User: Picture a target surface where a greasy patch sits right beside a crowd of arginines, glutamates and aspartates. A binder has to cover the patch without stranding the charges, and must not set like charges against each other. The target is a DNA-binding transcriptional regulator of the ArsR family, from Thalassobaculum, and the binder is an antibody Fv. Here are both, numbered sequentially along each chain.
Target: MIENEIFRALADPTRRALFEKLAAGRMNASALRQGMSISQPAISQHLSVLRQARLVREERQGRVVNYEIDPDGLALIAGWLERYRAYWPARVNALSDLLKDMEP
Starting antibody, heavy then light chain: VH: EVQLQQSGPGLVKPSQTLSLTCAISGDSINRFVINWNWIRQSPSRGLEWLGRTFYLLEWRNDYAVSVKSRITINPDTSKNQFSLQLNSVTPEDTAVYYCARSILYSSGGYYGHAFDVWGQGTMVTVSS VL: QAVVTQPASVSGSPGQSITISCTGTSSDVGRFDFESWYQQHPGKAPKLIIYEDSKRPSGISYRFSGSKSGNTASLTISGLQAEDEANYYCSSTGSYTSFGGGTKVTVL

Structure prediction before any mutation:
Amino acid sequence: MIENEIFRALADPTRRALFEKLAAGRMNASALRQGMSISQPAISQHLSVLRQARLVREERQGRVVNYEIDPDGLALIAGWLERYRAYWPARVNALSDLLKDMEP
Amino acid sequence: EVQLQQSGPGLVKPSQTLSLTCAISGDSINRFVINWNWIRQSPSRGLEWLGRTFYLLEWRNDYAVSVKSRITINPDTSKNQFSLQLNSVTPEDTAVYYCARSILYSSGGYYGHAFDVWGQGTMVTVSS
Amino acid sequence: QAVVTQPASVSGSPGQSITISCTGTSSDVGRFDFESWYQQHPGKAPKLIIYEDSKRPSGISYRFSGSKSGNTASLTISGLQAEDEANYYCSSTGSYTSFGGGTKVTVL
Repeated sequence: MIENEIFRALADPTRRALFEKLAAGRMNASALRQGMSISQPAISQHLSVLRQARLVREERQGRVVNYEIDPDGLALIAGWLERYRAYWPARVNALSDLLKDMEP
Repeated sequence: EVQLQQSGPGLVKPSQTLSLTCAISGDSINRFVINWNWIRQSPSRGLEWLGRTFYLLEWRNDYAVSVKSRITINPDTSKNQFSLQLNSVTPEDTAVYYCARSILYSSGGYYGHAFDVWGQGTMVTVSS
Repeated sequence: QAVVTQPASVSGSPGQSITISCTGTSSDVGRFDFESWYQQHPGKAPKLIIYEDSKRPSGISYRFSGSKSGNTASLTISGLQAEDEANYYCSSTGSYTSFGGGTKVTVL
């Protein structure tokens, strides 16, 4: 079951922008804030919401705390979509099955 | 019914690579929210999660910080198996090694992984 | 990674109830994780007995119950039986998984 927290976290445009920046690579809060018109407390609050939704996680490298995408949140979304696969056209279902069988 | 069957040598010399395999029956290795884990157990460290491999559009890995420089976990979808390689072992790597399936779930704003199926365990001794 | 601690041992007489605590100290700010509990008899693999703090998998006795308050999870075994003598582990599954040190349950 997918949680309201995941949908609520992604409903905010600022949080989507932060998520997209982290999709390009891990970074600390200062780097995330660059190019954004938000305060340090505001970015900390947004990151907390994303962490609670398991969309973002912390990674420690020595004394530095970096943020990165948490695959758990995305895995829950993917699993939720797969549950409703019966409502998809047969060609989309066949492609989805093929993609699940592919290796990296 | 899902079962995990482990195989691999029980004795490894220091500085060599520990290699184990876990065969999966009754489930498919490439399902979302399912994770395939290696966990080891020793008297000095108890149960220690080593890492996971999982499928999310492509195969991905997460490794425990303590071993991430030496560990590789590989899926083999054609054989419905996954493996552990731990390089440069020392006697401190002596342990019983388990493979385990975990399921990611969420409820009421909380998240967790539950290790619901375990392999039988493989005692690996690292000794010169 | 999160650290969880358990008492080294707990004992009780047949028919009594015992409780094992699992207290987390986490470096993850804002983490909202479920705890799981595992039973392990000598020479056997661990077995999941509680997940999602308080849920029992199919086939697990109602004598096992779990609860959580703050950062402390508790496993209670009621109607203690000789077969309950085993090691019990809690786990915390934040960004990465951490197991407690284990609690040996002795049935007197």

Reply: Everything said here about structure and binding is computed, with no laboratory measurement behind it, so whether any design really binds is unknown. In the starting model, heavy Phe54 and Leu56 cover the target's Pro71, and Leu56 also reaches its Leu74 and Ala75. Around that patch, heavy Asp62 pairs with the target's Arg57, heavy Lys68 with its Glu59, and light Asp33 with its Arg54. This design is the first incumbent.

User: Assume tryptophan 59 to glutamine, serine 106 to tyrosine and histidine 113 to leucine in the heavy chain, and aspartate 33 to asparagine in the light, are introduced together. Is binding predicted to drop?

Reply: Yes, it is predicted to drop sharply, so the incumbent stays. The model no longer settles on a dependable way of docking, so no new contacts can be read. At stake are heavy His113's hydrogen bond to the target's Asp72, heavy Ser106's contacts with its Met1 and Glu3, and light Asp33's salt bridge to its Arg54. Heavy Trp59 touches nothing. Leucine and asparagine both lack the charge or polarity they replace, which may contribute, but four changes together cannot be separated.

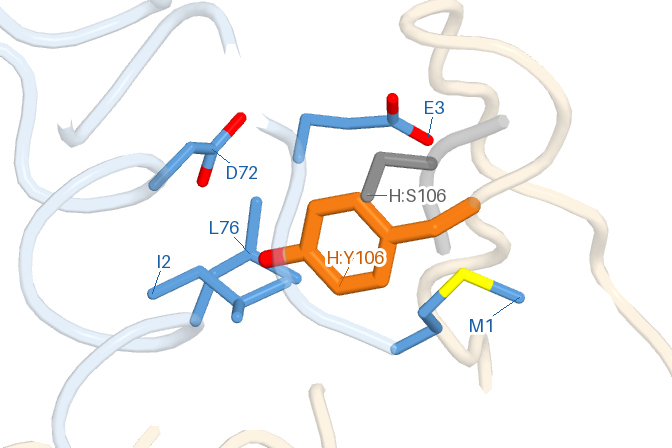
Heavy serine 106 to tyrosine, laid onto the earlier pose, with the old side chain gray, the new one orange and the target's Met1, Ile2, Glu3, Asp72 and Leu76 blue. Each close-up shows one of several predicted models, with close polar atoms joined by dashes; the text follows the consensus of the predictions, so the two can differ.

User: Next step: does heavy glycine 108 to valine, in the third CDR loop, leave binding unchanged?

Reply: No, binding is predicted to go down, and the incumbent stays. In the incumbent, the backbone of heavy Gly108 hydrogen-bonds to the target's Glu3. With valine that bond is gone and nothing replaces it. The likely reason is bulk: glycine has no side chain to get in the way, while valine does. This change stands alone, so the loss belongs to it.

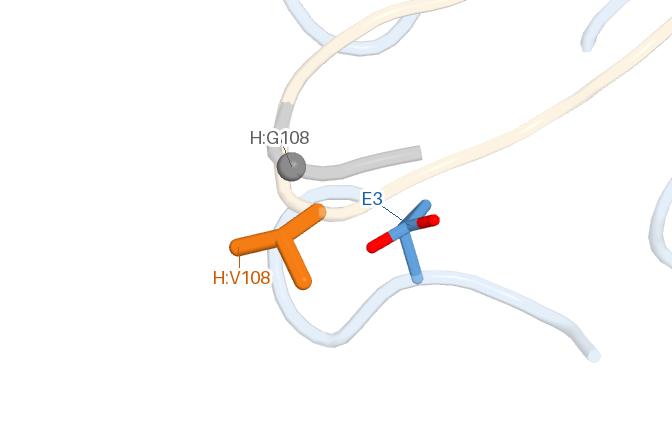
Heavy glycine 108 to valine, near the target's Glu3.

User: Does the antibody bind the target better with heavy serine 107 to lysine and tyrosine 111 to leucine, both in that same loop?

Reply: No, it is predicted to bind far worse, and the incumbent stays. Heavy Tyr111 is a busy residue. It lies against the target's Glu3, Ala53, Arg54 and Leu76, its side chain hydrogen-bonds to the backbone of Ala53, and its own backbone bonds to Arg54. The backbone of heavy Ser107 bonds to Glu3. The variant has no reliable pose. Leucine cannot make the tyrosine side chain's hydrogen bond, a plausible part of the loss, though lysine 107 may share the blame.

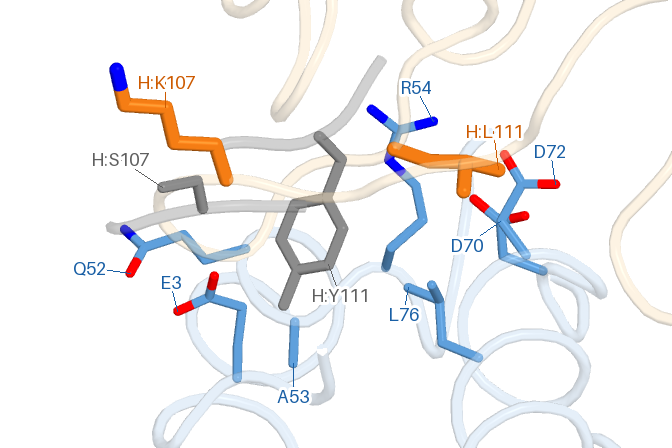
Heavy tyrosine 111 to leucine and serine 107 to lysine, laid onto the earlier pose, near the target's Glu3, Gln52, Ala53, Arg54, Asp70, Asp72 and Leu76.

User: Up, down or flat: what do heavy tyrosine 55 to threonine, leucine 104 to phenylalanine, glycine 108 to aspartate and histidine 113 to proline do to binding together?

Reply: Down, by a large predicted margin, and the incumbent stays. Again no trustworthy pose emerges. Heavy Tyr55 starts out hydrogen-bonded to the backbone of the target's Leu99 and resting on its Lys100, heavy Leu104 covers its Asp72 and Leu76, and heavy His113 bonds to Asp72. Aspartate at 108 would put a negative charge near the target's Glu3, a likely handicap. The group says nothing firm about phenylalanine 104 by itself.

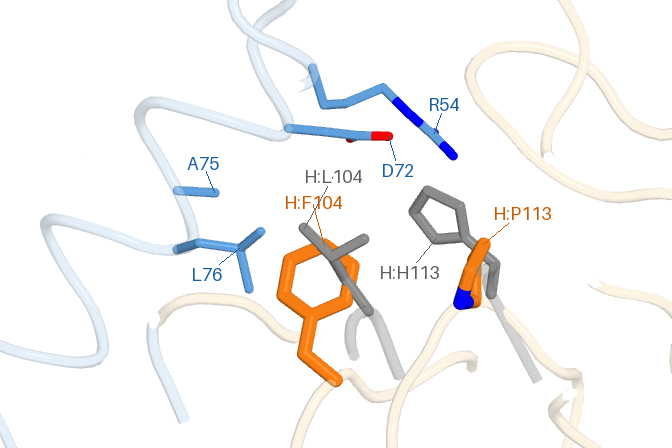
Heavy leucine 104 to phenylalanine and histidine 113 to proline, laid onto the earlier pose, near the target's Arg54, Asp72, Ala75 and Leu76.

User: Would light phenylalanine 32 to threonine, in the first CDR loop, hurt the antibody's grip?

Reply: No, it is predicted to improve it, and this variant becomes the incumbent. Both side chains rest on the target's Gln52. Threonine is smaller and polar, which may suit a polar glutamine better than a large aromatic ring does. The gain comes even though heavy Ser106 loses its hydrogen bond to the backbone of the target's Met1. As a single change, it earns the credit.

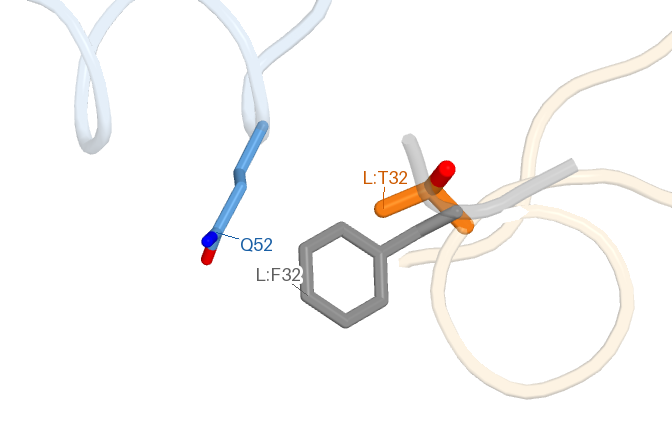
Light phenylalanine 32 to threonine, beside the target's Gln52.

User: What happens to binding when the new incumbent carries heavy serine 107 to tyrosine and glycine 108 to tyrosine, with light threonine 32 to aspartate and tyrosine 96 to asparagine?

Reply: Binding probably deteriorates, and by a lot, so the incumbent stays. The docking is no longer dependable. Heavy Ser107 and Gly108 both use their backbones to hold the target's Glu3, and two bulky tyrosines may crowd that spot. Light Thr32 sits on its Gln52, while light Tyr96 only grazes its Arg57 and Glu68. Which change does the most harm is left open.

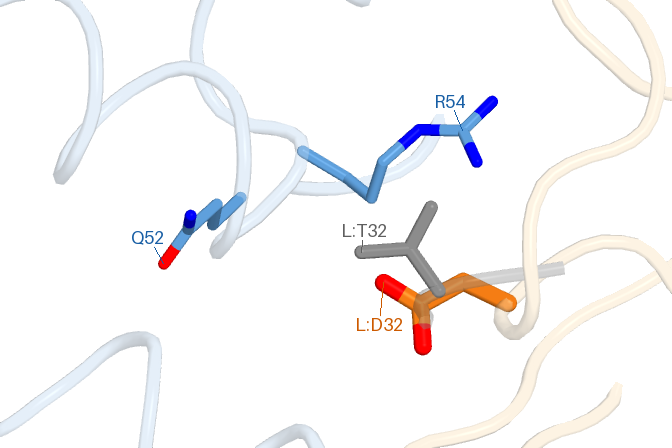
Light threonine 32 to aspartate, near the target's Gln52 and Arg54.

User: Assume heavy valine 33 to tyrosine and leucine 104 to phenylalanine, plus light proline 57 to alanine and tyrosine 96 to tryptophan, are introduced. Is binding predicted to drop?

Reply: No, it is predicted to rise, and all four changes carry forward. Heavy Val33 hardly meets the target's Ala75, whereas tyrosine lies against both Ala75 and Leu76. Phenylalanine 104 keeps leucine's contacts with Asp72 and Leu76. Light Trp96 settles on the target's Arg57 and Glu59, and its side chain hydrogen-bonds to the backbone of Glu58. Light residue 57 touches nothing before or after. Larger aromatic surface is a reasonable explanation, but the gain belongs to the group.

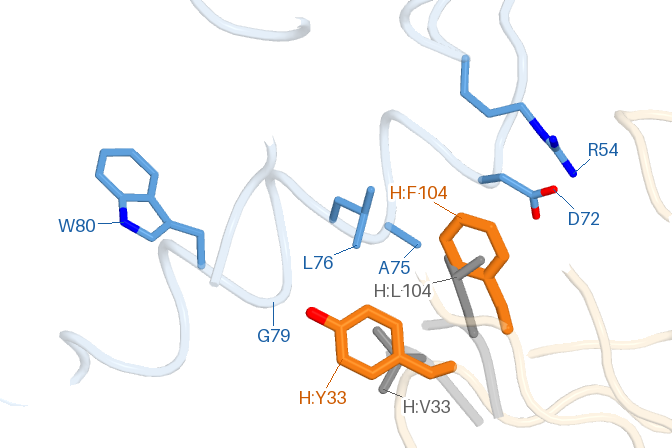
Heavy leucine 104 to phenylalanine and valine 33 to tyrosine, near the target's Arg54, Asp72, Ala75, Leu76, Gly79 and Trp80.

User: Does pairing heavy glutamate 58 to glutamine with isoleucine 103 to alanine leave binding unchanged?

Reply: Yes, it is predicted to stay about level, so the incumbent is kept. Heavy 58 is in the second CDR loop and heavy 103 in the third, and neither holds a lasting contact with the target in either version. Removing a charge from one and bulk from the other therefore has little at the interface to disturb.

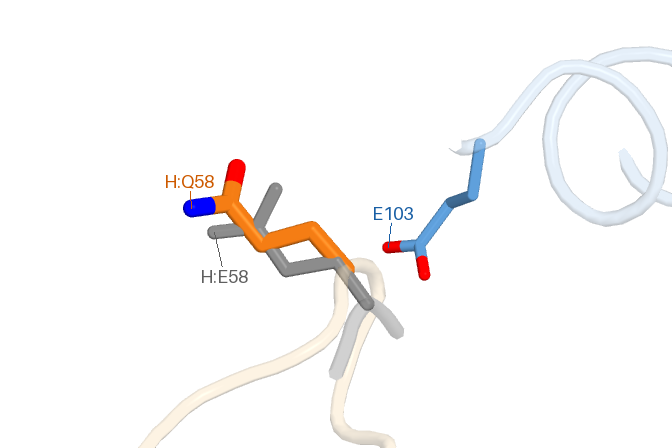
Heavy glutamate 58 to glutamine, with the target's Glu103 drawn.

User: Does the antibody bind better with heavy tyrosine 33 to arginine, serine 106 to arginine and tyrosine 111 to aspartate, and light glycine 94 to valine?

Reply: No, it is predicted to bind far worse, and the incumbent stays. The pose becomes unreliable. Two aromatic residues are lost at once: heavy Tyr33 from the target's Ala75 and Leu76, and heavy Tyr111 from its Glu3, Ala53, Arg54 and Leu76. Charged side chains are probably poor cover for the greasy part of that surface. Light Gly94, whose backbone bonds to Arg54, changes too, so the blame is shared.

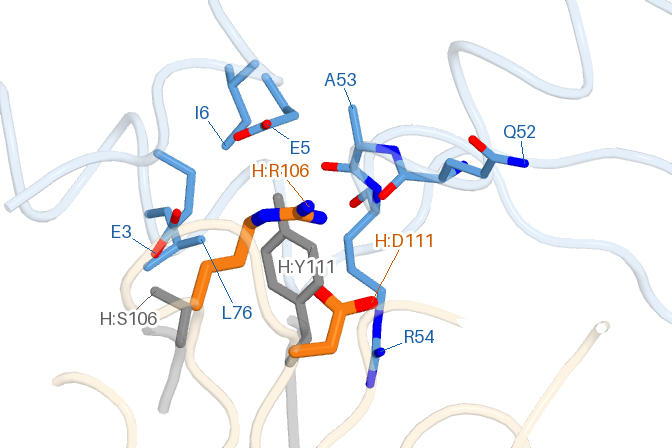
Heavy tyrosine 111 to aspartate and serine 106 to arginine, laid onto the earlier pose, near the target's Glu3, Glu5, Ile6, Gln52, Ala53, Arg54 and Leu76.

User: Up, down or flat: heavy tyrosine 33 to histidine, phenylalanine 104 to histidine, tyrosine 111 to arginine and histidine 113 to phenylalanine?

Reply: Down, again by a large predicted margin, and the incumbent stays. No dependable pose remains. Heavy Tyr33 and Phe104 both cover the target's Leu76, and heavy His113 hydrogen-bonds to its Asp72, a bond phenylalanine cannot make. Arginine at 111 would also bring positive charge towards the target's Arg54. Any of these could matter, and the step does not rank them.

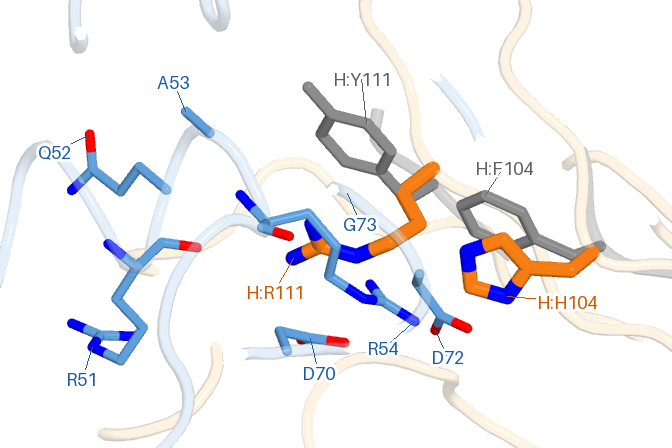
Heavy tyrosine 111 to arginine and phenylalanine 104 to histidine, laid onto the earlier pose, near the target's Arg51, Gln52, Ala53, Arg54, Asp70, Asp72 and Gly73.

User: Would heavy tryptophan 59 to glutamine with isoleucine 103 to alanine hurt the grip on the target?

Reply: No, it is predicted to improve it, and both changes join the incumbent. Neither residue touches the target before or after, so their own contacts do not explain the gain. Elsewhere, heavy Tyr33 moves onto the target's Pro71 and hydrogen-bonds to both the side chain and the backbone of Asp72, while giving up Leu76. Heavy Arg52 loses its salt bridge to Asp72, and heavy Ser106 its bond to Glu3. Alanine 103 also appears in the level step with glutamine 58, which hints that glutamine 59 matters more here, without proving it.

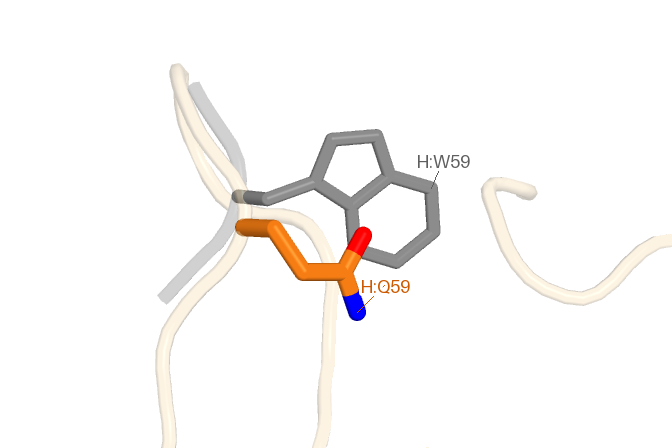
Heavy tryptophan 59 to glutamine, with no target residue close enough to be drawn.

User: What happens when the incumbent carries heavy phenylalanine 32 to isoleucine, phenylalanine 104 to tyrosine and tyrosine 111 to arginine, with light tryptophan 96 to arginine?

Reply: Binding probably deteriorates badly, so the incumbent stays. This time the contacts can be read. Tyrosine 104 keeps its place on the target's Asp72 and Leu76. Arginine 111 still covers Ala53, Arg54 and Leu76, but sets like charge beside Arg54. Light arginine 96 gains salt bridges to Glu59 and Glu68, yet sits near Arg57 and loses tryptophan's bond to the Glu58 backbone. Heavy Tyr33 also lets go of Pro71 and Asp72. Repulsion between arginines is a likely factor, not an isolated one.

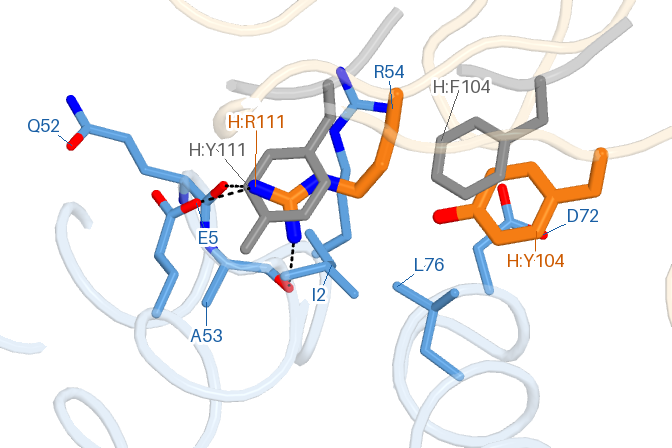
Heavy tyrosine 111 to arginine and phenylalanine 104 to tyrosine, near the target's Ile2, Glu5, Gln52, Ala53, Arg54, Asp72 and Leu76.

User: Assume heavy phenylalanine 54 to histidine and tyrosine 111 to serine, with light arginine 31 to asparagine and tryptophan 96 to lysine. Is binding predicted to drop?

Reply: Yes, it is predicted to drop heavily, and the incumbent stays. The pose cannot be trusted. Heavy Phe54 covers the target's Pro71, heavy Tyr111 its Ala53, Arg54 and Leu76, and light Trp96 its Arg57 and Glu59. Light Arg31 only brushes Gln52. Losing three aromatic contacts to smaller or more polar side chains plausibly explains much of the fall, with no way to divide it.

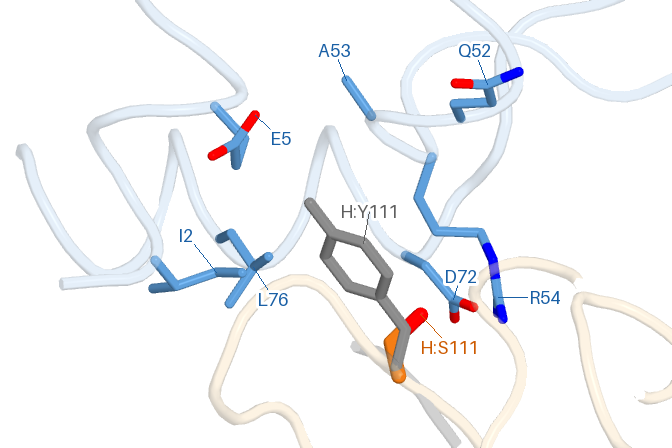
Heavy tyrosine 111 to serine, laid onto the earlier pose, near the target's Ile2, Glu5, Gln52, Ala53, Arg54, Asp72 and Leu76.

User: Does the set of heavy phenylalanine 104 to leucine, serine 106 to threonine and glycine 108 to aspartate, with light tryptophan 96 to arginine, leave binding unchanged?

Reply: No, binding is predicted to go down steeply, and the incumbent stays. The whole antibody shifts on the target. Leucine 104 still meets the target's Asp72 and Leu76, but threonine 106 loses Leu76, and heavy Tyr33 loses Pro71 and Asp72. Light arginine 96 again pairs with Glu59 and Glu68 while crowding Arg57 with like charge. Those salt bridges do not rescue the group, though the arginine's own share is unknown.

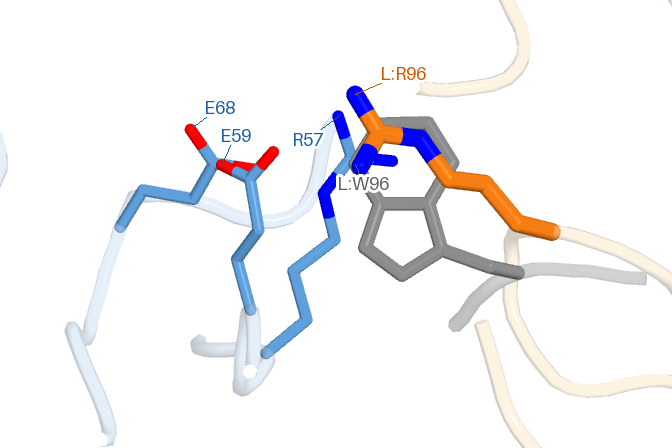
Light tryptophan 96 to arginine, with the old antibody laid onto the new pose, near the target's Arg57, Glu59 and Glu68.

User: Does the antibody bind better with heavy phenylalanine 104 to asparagine alone?

Reply: No, it is predicted to bind far worse, and the incumbent stays. Here a single change is enough to cost the model its dependable pose. Phenylalanine 104 lies over the target's Asp72 and Leu76. Asparagine is smaller and polar, so it probably makes poor cover for the leucine.

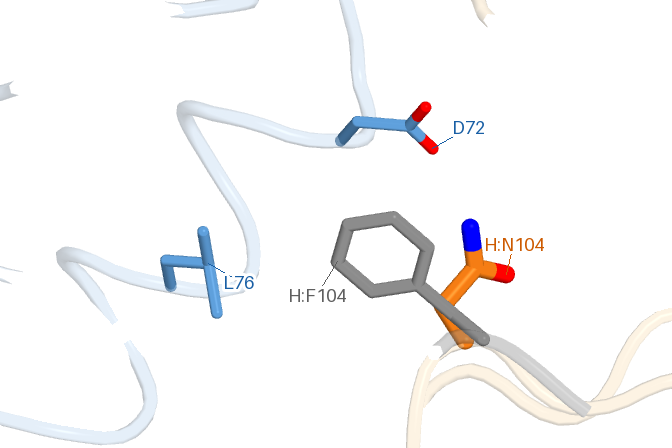
Heavy phenylalanine 104 to asparagine, laid onto the earlier pose, near the target's Asp72 and Leu76.

User: Up, down or flat: heavy tyrosine 111 to isoleucine alone?

Reply: Down, a plain predicted loss rather than a collapse, and the incumbent stays. Isoleucine keeps only Arg54 of the target's Ala53, Arg54 and Leu76, and the backbone bond to Arg54 goes too. Nearby, heavy Ser106 leaves Leu76 and light Thr32 leaves Gln52, while light Arg31 gains a salt bridge to Glu5. Isoleucine is greasy but smaller and not aromatic, so it likely covers less of this mixed surface.

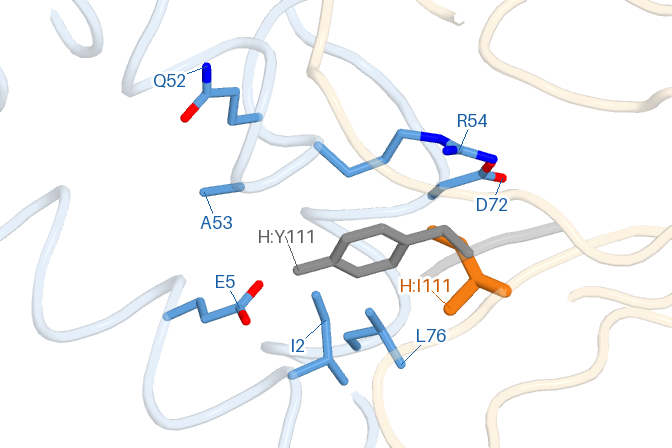
Heavy tyrosine 111 to isoleucine, near the target's Ile2, Glu5, Gln52, Ala53, Arg54, Asp72 and Leu76.

User: Would heavy phenylalanine 104 to histidine, by itself, hurt the grip?

Reply: Yes, it is predicted to weaken binding greatly, and the incumbent stays. Histidine gains a hydrogen bond to the target's Asp72 and touches Ala75, but gives up Leu76. Heavy Ser106 leaves Leu76 as well, and heavy Tyr111 loses Ala53 and its backbone bond to Arg54. Histidine's ring is more polar than phenylalanine's, so the new bond probably does not repay the lost greasy contact.

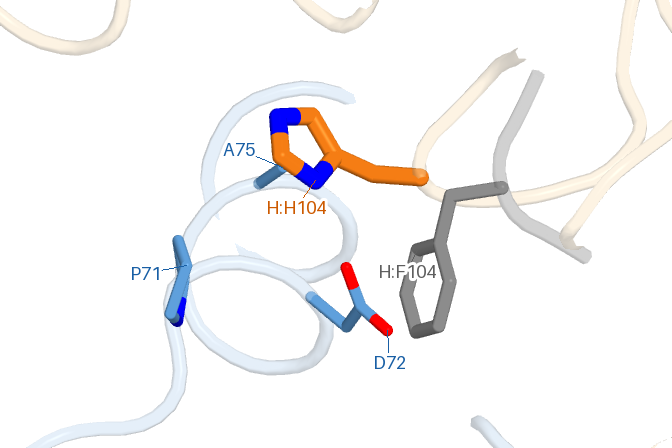
Heavy phenylalanine 104 to histidine, with the old antibody laid onto the new pose, near the target's Pro71, Asp72 and Ala75.

User: Which design is best overall, and what does this target want from a binder?

Reply: The best is the incumbent from the step that brings in heavy glutamine 59 and alanine 103. It also carries heavy Tyr33 and Phe104, and light Thr32, Ala57 and Trp96. It is predicted to bind far better than the start.
Best design, heavy then light chain: VH: EVQLQQSGPGLVKPSQTLSLTCAISGDSINRFYINWNWIRQSPSRGLEWLGRTFYLLEQRNDYAVSVKSRITINPDTSKNQFSLQLNSVTPEDTAVYYCARSAFYSSGGYYGHAFDVWGQGTMVTVSS VL: QAVVTQPASVSGSPGQSITISCTGTSSDVGRTDFESWYQQHPGKAPKLIIYEDSKRASGISYRFSGSKSGNTASLTISGLQAEDEANYYCSSTGSWTSFGGGTKVTVL

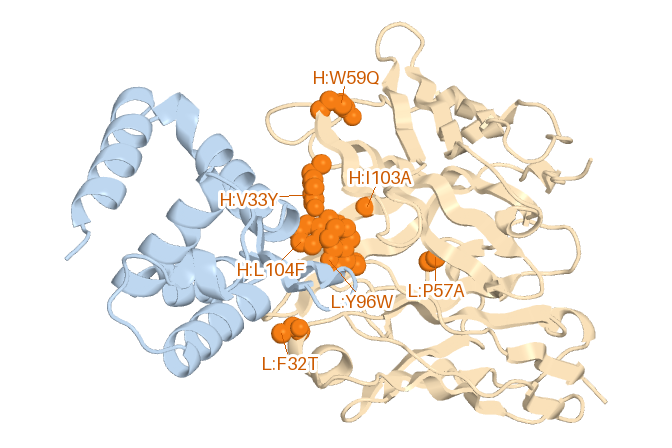
The whole final complex, with the target pale blue, the antibody pale orange and the side chains that differ from the start as orange spheres.

For the greasy patch, the predictions favor aromatic and greasy side chains. Heavy 104 is the clearest case: phenylalanine covers the target's Leu76, and asparagine or histidine alone costs a great deal. Heavy 111 wants tyrosine. Isoleucine alone is worse, and leucine, aspartate, arginine and serine appear only in groups that fail. Heavy Tyr33, Phe54 and Leu56 complete the cover over Pro71 and Ala75, though tyrosine 33 is credited only as part of a group.

Around the patch, the model favors matched partners: heavy Asp62 for the target's Arg57, heavy Lys68 for its Glu59, light Asp33 for its Arg54 and heavy His113 for its Asp72. At light 32, small, polar threonine beats phenylalanine against Gln52. At light 96, tryptophan belongs to a winning group, while arginine and lysine appear only in losing ones.

What to avoid is a polar side chain at heavy 104, bulk at heavy 108, where valine alone hurts the starting design, and, more tentatively, extra positive charge beside the target's Arg54 and Arg57.